# Substitutions in an antibody Fv modelled against lysozyme

The starting design was an antibody Fv that met its target, lysozyme, mainly through the heavy chain. Its CDR-H3 loop lay between a target helix and the edge of a β-strand, while CDR-H1 reached toward the target's C-terminal end.

Target sequence: MTIDLKHITVAFDYASGDIADIKRCLECLYQTAEGTCPLDREFGLNTDFVGMPIDVAKSQFAVEIIDKTDRYEPRATVKDINFSFNEDGQLQAEVVITNV

Starting design: VH: EVQLVESGGGLVQPGGSLRLSCAASGFNFRFSWMNWVRQAPGKGLEWVGEIKPEKDGGTTHYAESVKGRFTISRDDSKNSLYLQMNSLKTEDTAVYYCARRYYILLEGAPFIILDGPWGQGTTVTVSS VL: DIVMTQTPLSLSVTPGQPASISCKSSQSVLDSYGYIYLNWVLQKPGQSPQRLIYEASLRSSGVPDRFSGSGSGTDFTLKISRVEAEDVGVYYCMQDLSPPTFGQGTKLEIK

The predicted pose of the binder on its target:
Amino acid sequence: MTIDLKHITVAFDYASGDIADIKRCLECLYQTAEGTCPLDREFGLNTDFVGMPIDVAKSQFAVEIIDKTDRYEPRATVKDINFSFNEDGQLQAEVVITNV
Amino acid sequence: EVQLVESGGGLVQPGGSLRLSCAASGFNFRFSWMNWVRQAPGKGLEWVGEIKPEKDGGTTHYAESVKGRFTISRDDSKNSLYLQMNSLKTEDTAVYYCARRYYILLEGAPFIILDGPWGQGTTVTVSS
Amino acid sequence: DIVMTQTPLSLSVTPGQPASISCKSSQSVLDSYGYIYLNWVLQKPGQSPQRLIYEASLRSSGVPDRFSGSGSGTDFTLKISRVEAEDVGVYYCMQDLSPPTFGQGTKLEIK
């Protein structure tokens, strides 16, 4: 059971303002494996957490999300990270972003 | 990219005052917990104090060694952190760094990191 | 405040050899959720401090796997399996469960 980049979603903890560009940037950032973008090899998430036990993987994932969000989308602040299972039993991660 | 630049250090006599500044860029300063850390010559790191974002009450906390003499403030419109140092003592001689402390909830539990980048520091010398 | 005590305070190591640094806290740095508020920070000569290890054992991004941390409760250890010239600097353990406090630092030098 592992964290899959394709199952990372972004939620916003506020109702006002235009979030569309931030959401697109973060979804692209979180769903891209680091090293796969030829123009910027650091873009995306380092996936070392994929090979780790799940409790350790969640902590490593959280640090990676914080670091990459600061680097690539500084308008966004990470508030919460939550995990759940979908109907197919796949692990999903939700990153909650705030601007207030 | 995340940057913190300290300024305002200098030579001051015991009992004097000095105001340090930290200019921040490349992150959402308004929502960040900000800290001062110092390093006396040839000594280790010492936490000086923190200030929380306004959304978290804007409150400050200080190390006992500086409580009552130092005041931390912030100006979110200028992305700036300040340290007002009064009644300076020779033991306050140090390089002063500003640093960010990150706070999130990880599955409902606090997950807290005193993380970089740290600034380059500004030197305060307190001597007669 | 939680007092952090490091040993040794100075360490001279031949390149390629292991190094080990001990840190003891005056009280537990474990919270009720199981998170360990123990970090290792490196300050290389002429540089600002940087975090190496968080949660006692997890490496920060870009930190080589020759660095490892272990321990729980009040006793913690940082190990370097093979010291390289670039590892020179002062290593601090630091807790951030209550107001952050640092150990005295361990200066690592190359023989």
């Amino acid at each position: 059971m592992t964290i899959d980049l394709k199952h990372i979603t972004v939620a916003f903890d506020y109702a006002s303002g235009d979030i569309a560009d931030i959401k697109r940037c973060l979804e692209c950032l979180y769903q891209t494996a680091e090293g796969t973008c030829p123009l910027d090899r650091e873009f995306g998430l380092n996936t070392d957490f994929v090979g780790m036990p799940i409790d350790v993987a969640k902590s490593q994932f959280a640090v990676e999300i914080i670091d990459k969000t600061d680097r690539y989308e500084p308008r966004a602040t990470v508030k919460d990270i939550n995990f759940s299972f979908n109907e197919d039993g796949q692990l999903q991660a939700e990153v909650v972003i705030t601007n207030v | 990219e995340v940057q913190l630049v300290e300024s305002g250090g200098g030579l001051v006599q015991p009992g004097g005052s000095l105001r340090l500044s930290c200019a921040a860029s490349g992150f959402n300063f308004r929502f960040s917990w900000m800290n001062w850390v110092r390093q006396a010559p040839g000594k280790g790191l010492e936490w000086v104090g923190e200030i929380k974002p306004e959304k978290d009450g804007g409150t400050t906390h200080y190390a006992e060694s500086v409580k009552g003499r130092f005041t931390i403030s912030r100006d979110d419109s200028k992305n700036s952190l300040y340290l007002q140092m009064n009644s300076l003592k020779t033991e306050d001689t140090a390089v002063y760094y500003c640093a960010r402390r990150y706070y999130i909830l990880l599955e409902g539990a606090p997950f807290i990191i005193l993380d970089g980048p740290w600034g380059q520091g500004t030197t305060v010398t307190v001597s007669s | 405040d939680i007092v952090m005590t490091q040993t040794p305070l100075s360490l001279s190591v031949t390149p390629g050899q292991p190094a080990s640094i001990s840190c003891k806290s005056s009280q537990s740095v474990l919270d009720s959720y199981g998170y360990i508020y123990l970090n290792w920070v490196l300050q290389k000569p002429g540089q600002s401090p940087q975090r190496l290890i968080y949660e006692a054992s997890l490496r920060s991004s870009g930190v080589p796997d020759r660095f490892s941390g272990s321990g729980s409760g009040t006793d913690f250890t940082l190990k370097i399996s093979r010291v390289e010239a670039e590892d020179v600097g002062v290593y601090y353990c630091m807790q951030d469960l209550s107001p952050p406090t640092f150990g005295q630092g361990t200066k690592l030098e190359i023989k």

Binder residues carry the prefix H: (heavy chain) or L: (light chain), and residues without a prefix belong to the target. Numbering is sequential along each chain and follows no antibody scheme.

Along the strand, H:Leu105 formed backbone hydrogen bonds with Lys79 and Ile81, as H:Glu107 did with Ile81. H:Tyr102, H:Ile104, H:Leu106 and H:Phe111 covered the helix face around Ala62, Val63 and Ile66. Salt bridges flanked this patch, from H:Glu107 to Lys58 and from H:Arg100 to Asp70. In CDR-H1, H:Asn28 and H:Phe31 sat beside Thr77, while the light chain touched Ser59 and Val63.

Nothing was measured in a lab: all structures and outcomes were computed. Each step was made on the best design so far, the incumbent, and compared with it.

## Step 1: L:Y54W

L:Y54W was predicted to destabilize the complex, and the starting design remained the incumbent. This framework tyrosine rested against Val63 on the helix, and so did the tryptophan. The larger ring found no new partner, but the contacts did not explain why it fared worse.

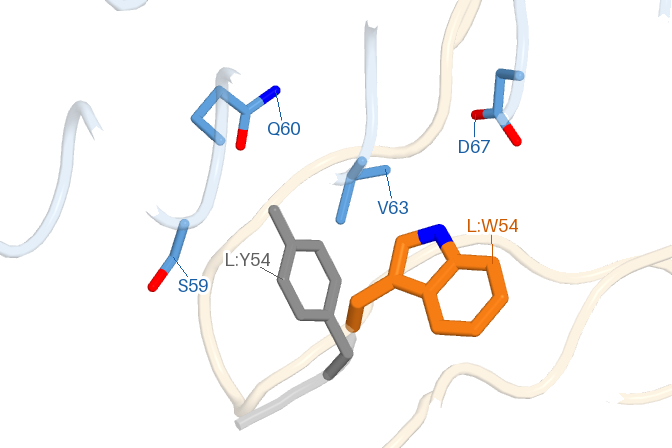
L:Y54W beside Ser59, Gln60, Val63 and Asp67, with the old side chain in gray, the new one in orange and target residues in blue. Only one of the repeated predictions is pictured each time, with dashes for its possible hydrogen bonds; some don't hold up in repeat predictions, and the text doesn't count them.

## Step 2: H:F111I

For complex formation, the predicted consequence of H:F111I was a large loss, and the substitution was dropped. H:Phe111 in CDR-H3 had spanned Ser59, Ala62 and Val63. The variant could not be placed reliably on the target, so its contacts were unknown. A flat aromatic ring probably covered this stretch of helix in a way that the shorter, β-branched isoleucine could not.

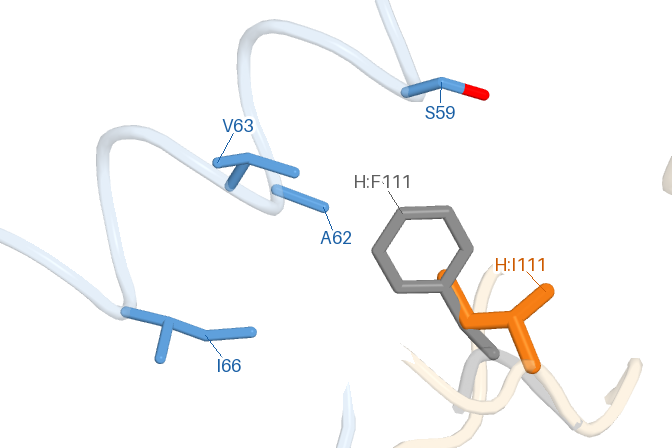
H:F111I with Ser59, Ala62, Val63 and Ile66 of the target.

## Step 3: H:Y102W

H:Y102W kept predicted affinity about the same and was not retained. Both the old and the new ring at this CDR-H3 position leaned on Ile66. The site seemed to have room for a larger aromatic group without offering it anything more to hold.

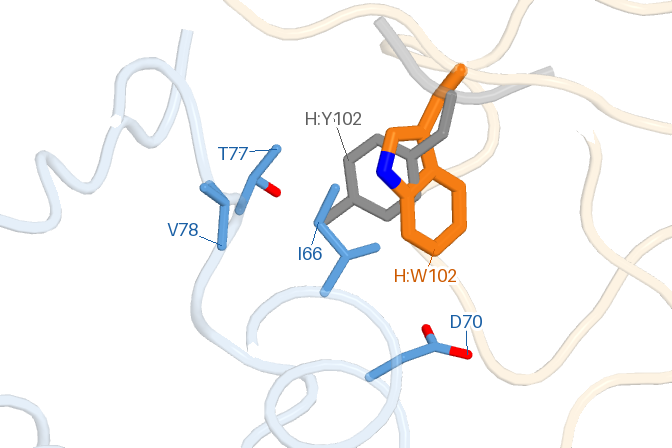
H:Y102W with Ile66, Asp70, Thr77 and Val78 of the target.

## Step 4: H:F31V and L:S61D

Together, H:F31V and L:S61D destabilized the modelled complex, so the incumbent stood. In CDR-H1, valine kept the phenylalanine's contacts with Thr77 and Val100 but fell short of Asn99. In CDR-L2, L:Ser61 had only grazed Asp67, whereas the aspartate formed a salt bridge with Arg71 and came close to Glu34 and Glu42.

Elsewhere, H:Leu106 and L:Tyr35 picked up Ser59, and H:Ile104 lost Lys79. Repulsion from the glutamates, reduced packing in CDR-H1, or both may have outweighed the new salt bridge.

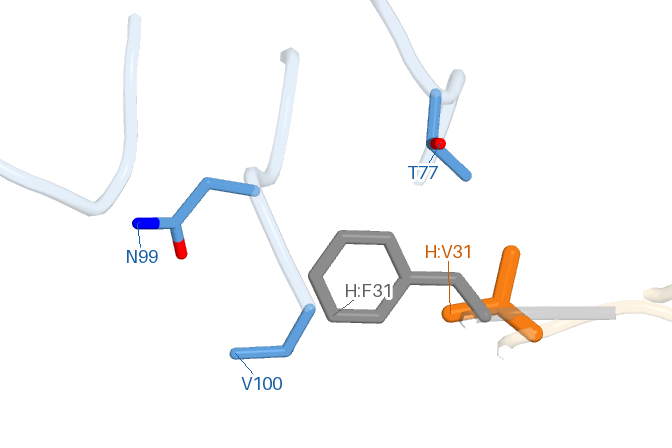
H:F31V with Thr77, Asn99 and Val100 of the target.

## Step 5: H:K55E and H:I104L

H:K55E with H:I104L raised predicted affinity, and the pair entered the incumbent. H:Lys55 in CDR-H2 had made only glancing contact with Val100, but the oppositely charged glutamate formed a salt bridge with Lys79. In CDR-H3, leucine kept the isoleucine's packing against Ile66, Val78 and Lys79 and gave up Ile81, while nearby H:Tyr102 gained Val78.

A better charge match near Lys79 was one plausible cause, and a better fit from moving the side chain's branch point was another. The step did not separate them.

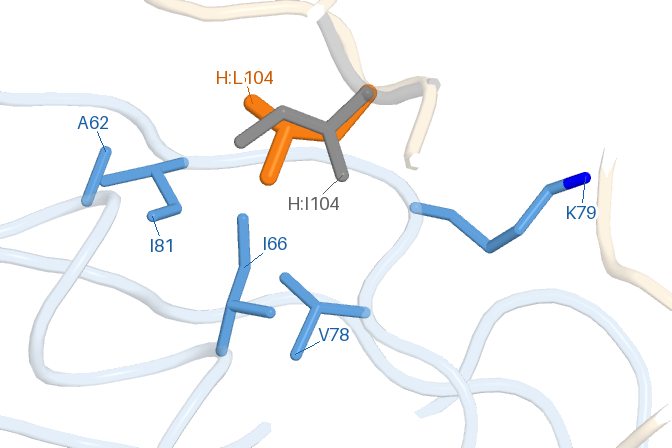
H:I104L with Ala62, Ile66, Val78, Lys79 and Ile81 of the target.

## Step 6: H:F31V and H:L104W

H:F31V and H:L104W brought a large predicted loss in complex formation and were discarded. In the incumbent, H:Phe31 lay against Thr77 and Val100, and H:Leu104 fitted among Ile66, Val78 and Lys79. No trustworthy binding arrangement emerged for the variant. Tryptophan may have been too bulky for the space between helix and strand, although H:F31V had now appeared in two unfavorable pairs and could have shared the blame.

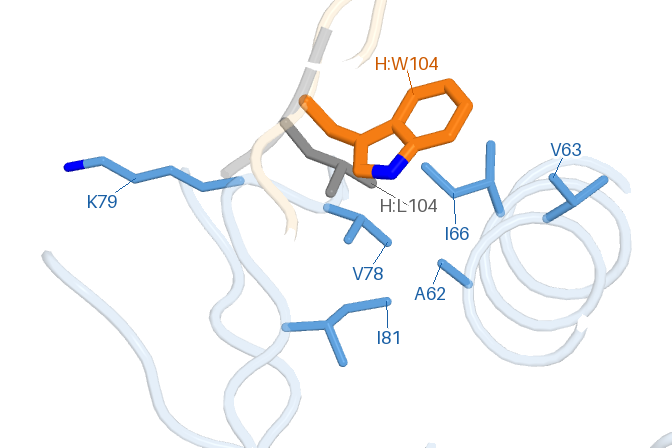
H:L104W with Ala62, Val63, Ile66, Val78, Lys79 and Ile81 of the target.

## Step 7: H:E107D

H:E107D was computed to stabilize the complex and was carried forward. The aspartate in CDR-H3 preserved the glutamate's salt bridge with Lys58, its backbone hydrogen bond with Ile81 and its packing against Phe83. It also added a hydrogen bond to the backbone of Phe83. H:Leu106 gained contact with Lys58, and H:Asn28 recovered a backbone hydrogen bond with Pro74 that had been present at the start.

Because it came alone, this substitution could be credited with the gain. Shortening the side chain by one methylene apparently placed the carboxylate where it could engage both the lysine and the strand backbone.

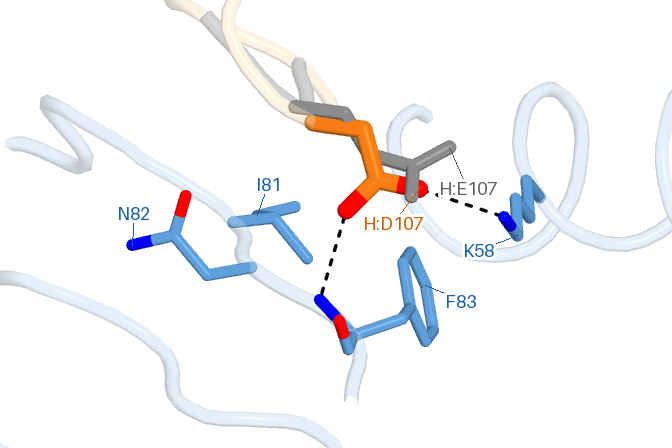
H:E107D with Lys58, Ile81, Asn82 and Phe83 of the target.

## Step 8: H:Y102H and H:D115F

H:Y102H with H:D115F, both in CDR-H3, left expected affinity essentially unchanged, and neither was kept. Histidine retained the tyrosine's contact with Ile66 and its hydrogen bond to the Val78 backbone, but no longer packed against Val78. H:Asp115 had sat near the like charges of Asp67 and Asp70, and the phenylalanine instead lay on Val63, Ile66 and Asp67.

That exchange looked chemically attractive, yet H:Phe111 lost Val63, H:Leu104 lost Val78, and H:Asn28 traded its Pro74 hydrogen bond for contact with Thr77. Local gains may have been offset by these shifts.

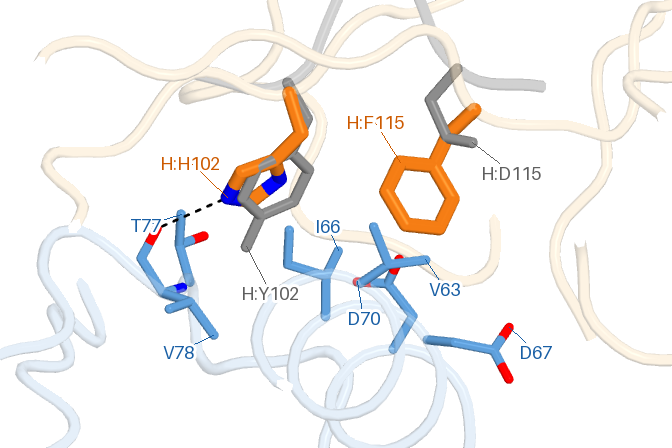
H:Y102H and H:D115F with Val63, Ile66, Asp67, Asp70, Thr77 and Val78 of the target.

## Step 9: H:I113N

The modelled consequence of H:I113N was a loss in complex formation, so the isoleucine stayed. Either residue merely brushed Val63, and the target contacts offered no explanation. One possibility was that the hydrophobic side chain supported the shape of CDR-H3 in a way that polar asparagine did not.

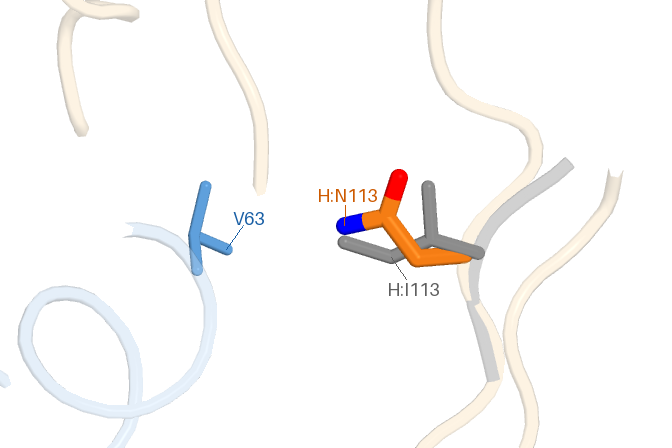
H:I113N with Val63 of the target.

## Step 10: H:N28P

H:N28P left the predicted stability of the complex about where it was, and the incumbent held. The CDR-H1 asparagine had hydrogen-bonded to the backbones of Pro74 and Arg75 and rested against Arg75. Proline, which has no hydrogen-bond donor, instead nestled against Arg75, Ala76 and Val100. Nearby, H:Arg30 lost both its hydrogen bond and its packing with Val100. The new nonpolar contact seemed roughly to repay what was lost.

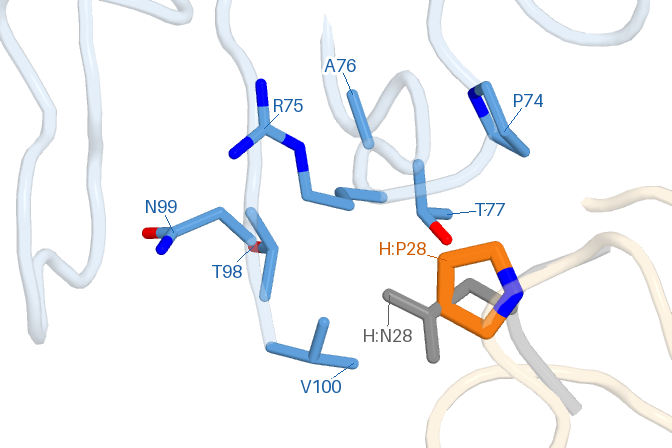
H:N28P with the target's Pro74 to Thr77 and Thr98 to Val100.

## Step 11: H:R30Q and H:F111Y

H:R30Q and H:F111Y made no real difference to predicted complex formation and were not adopted. In CDR-H1, glutamine gave up the arginine's hydrogen bond to the Val100 backbone and scarcely reached that residue. Tyrosine at H:111 kept Ser59 but lost Ala62 and Val63. H:Leu104 shifted from Ile66 and Val78 to Ile81, and H:Leu106 lost Lys58.

Set beside the isoleucine of step 2, the tolerated tyrosine suggested that an aromatic ring at H:111 mattered more than its exact contacts.

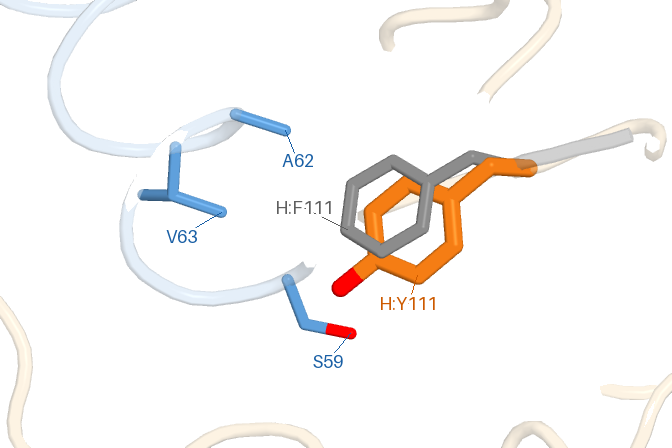
H:F111Y with Ser59, Ala62 and Val63 of the target.

## Step 12: H:R100H and H:L106I

With H:R100H and H:L106I in CDR-H3, computed affinity stayed about level, and the incumbent was unchanged. Histidine lost the arginine's salt bridge and hardly met Asp70. Isoleucine kept the leucine's contact with Ala62 but exchanged Lys58 and Ile81 for Phe83.

H:Leu104 moved from Val78 and Lys79 to Ile81, L:Tyr35 gained Ser59, and H:Asn28 swapped its Arg75 hydrogen bond for contact with Thr77. Either the Asp70 salt bridge contributed little or the other changes made up for it.

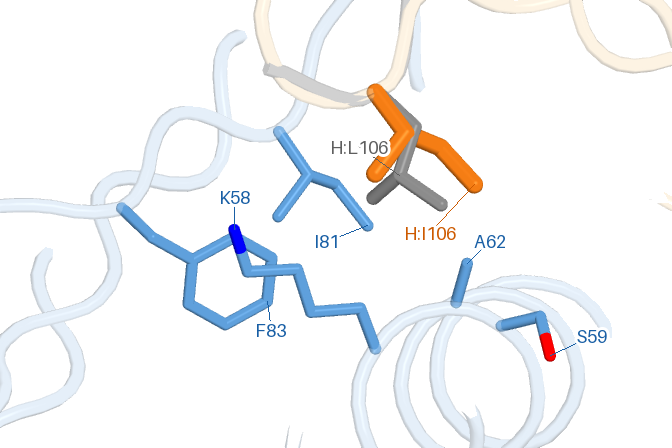
H:L106I with Lys58, Ser59, Ala62, Ile81 and Phe83 of the target.

## Step 13: H:N28I and H:L106I

H:N28I with H:L106I was predicted to stabilize the complex, and this variant became the incumbent. H:Ile28 replaced the asparagine's hydrogen bonds with packing across Arg75, Ala76, Asn99 and Val100. H:Ile106 held Lys58 and Ala62 but released Ile81. As in step 12, H:Leu104 took up Ile81 in place of Val78 and Lys79, and L:Tyr35 reached Ser59.

The broad contact of H:Ile28, which included Asn99 where proline's had not, was a plausible source of the gain. Neither substitution was tried alone, however, so the credit belonged to the pair.

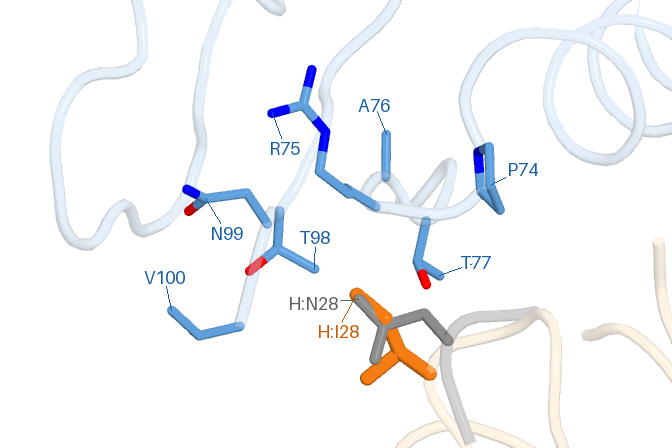
H:N28I with the target's Pro74 to Thr77 and Thr98 to Val100.

## Step 14: H:Y102H

On its own, H:Y102H made no appreciable difference to modelled complex formation, and tyrosine was retained. Histidine again kept Ile66 and the hydrogen bond to the Val78 backbone while losing the packing against Val78. L:Leu58 also lost touch with Val56. Together with step 3, this suggested that H:102 accepted rings of several sizes, all of which reached Ile66.

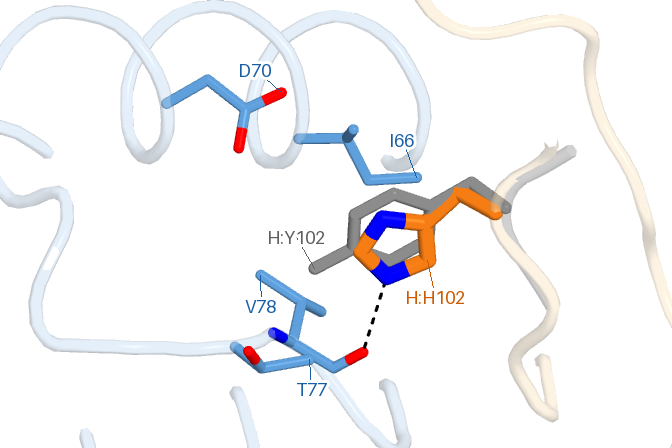
H:Y102H with Ile66, Asp70, Thr77 and Val78 of the target.

## Step 15: H:E55D

H:E55D kept predicted affinity roughly unchanged and was not carried forward. The shorter acid in CDR-H2 lost the salt bridge with Lys79 and found no lasting partner on the target. The bridge itself therefore seemed to matter little here. The gain in step 5 might instead have come from removing the binder's lysine, from longer-range charge attraction, or from H:I104L.

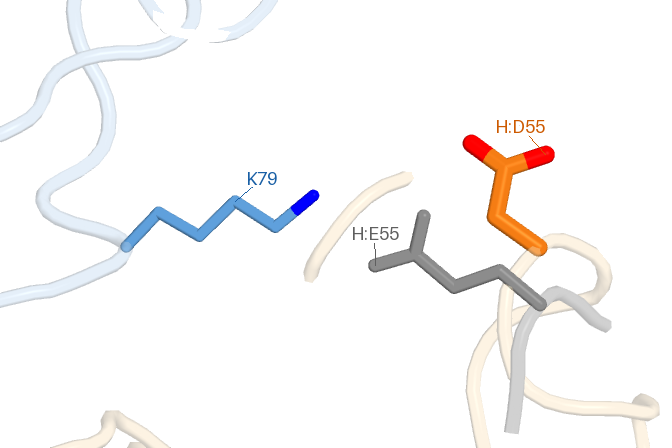
H:E55D with Lys79 of the target.

## The design with H:N28I, H:K55E, H:I104L, H:I106 and H:E107D

The best design overall was the incumbent from step 13, which combined H:N28I and H:L106I with the earlier H:K55E, H:I104L and H:E107D. It was predicted to bind far better than the starting design, and its interface was modelled with confidence.

Final design: VH: EVQLVESGGGLVQPGGSLRLSCAASGFIFRFSWMNWVRQAPGKGLEWVGEIKPEEDGGTTHYAESVKGRFTISRDDSKNSLYLQMNSLKTEDTAVYYCARRYYLLIDGAPFIILDGPWGQGTTVTVSS VL: DIVMTQTPLSLSVTPGQPASISCKSSQSVLDSYGYIYLNWVLQKPGQSPQRLIYEASLRSSGVPDRFSGSGSGTDFTLKISRVEAEDVGVYYCMQDLSPPTFGQGTKLEIK

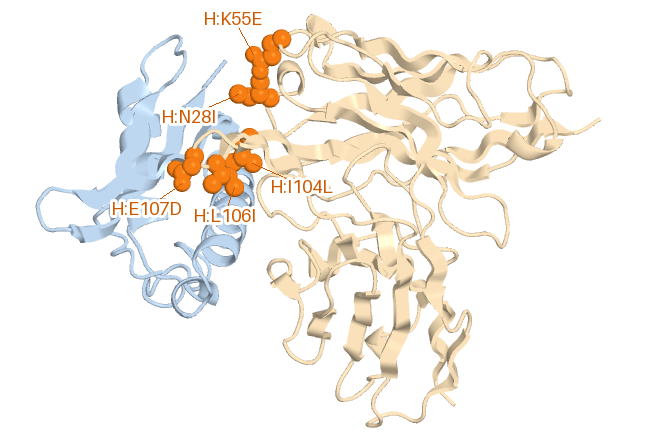
The whole final complex, with the target in pale blue, the binder in pale orange and the side chains that differ from the start as orange spheres.

## What the predictions favored against this target

The predictions favored a CDR-H3 that paired its backbone with the target strand at Lys79 and Ile81, through H:105 and H:107, while covering the neighboring helix with nonpolar side chains. The best combination had leucine at H:104, isoleucine at H:106 and an aromatic ring at H:111. The clearest single improvement was aspartate at H:107, within reach of both Lys58 and the Phe83 backbone.

Around this core, the favored design placed hydrophobic residues at H:28 and H:31 against the target's C-terminal end, and an acid of either length at H:55. H:102 accepted tyrosine, tryptophan or histidine, and the salt bridges to Asp70 and Lys79 each appeared dispensable in the variants that lost them.

The predictions argued against isoleucine at H:111, asparagine at H:113 and tryptophan at L:54. With less certainty, because they were tried only in pairs, they also argued against tryptophan at H:104, valine at H:31 and an acid at L:61, close to Glu34 and Glu42.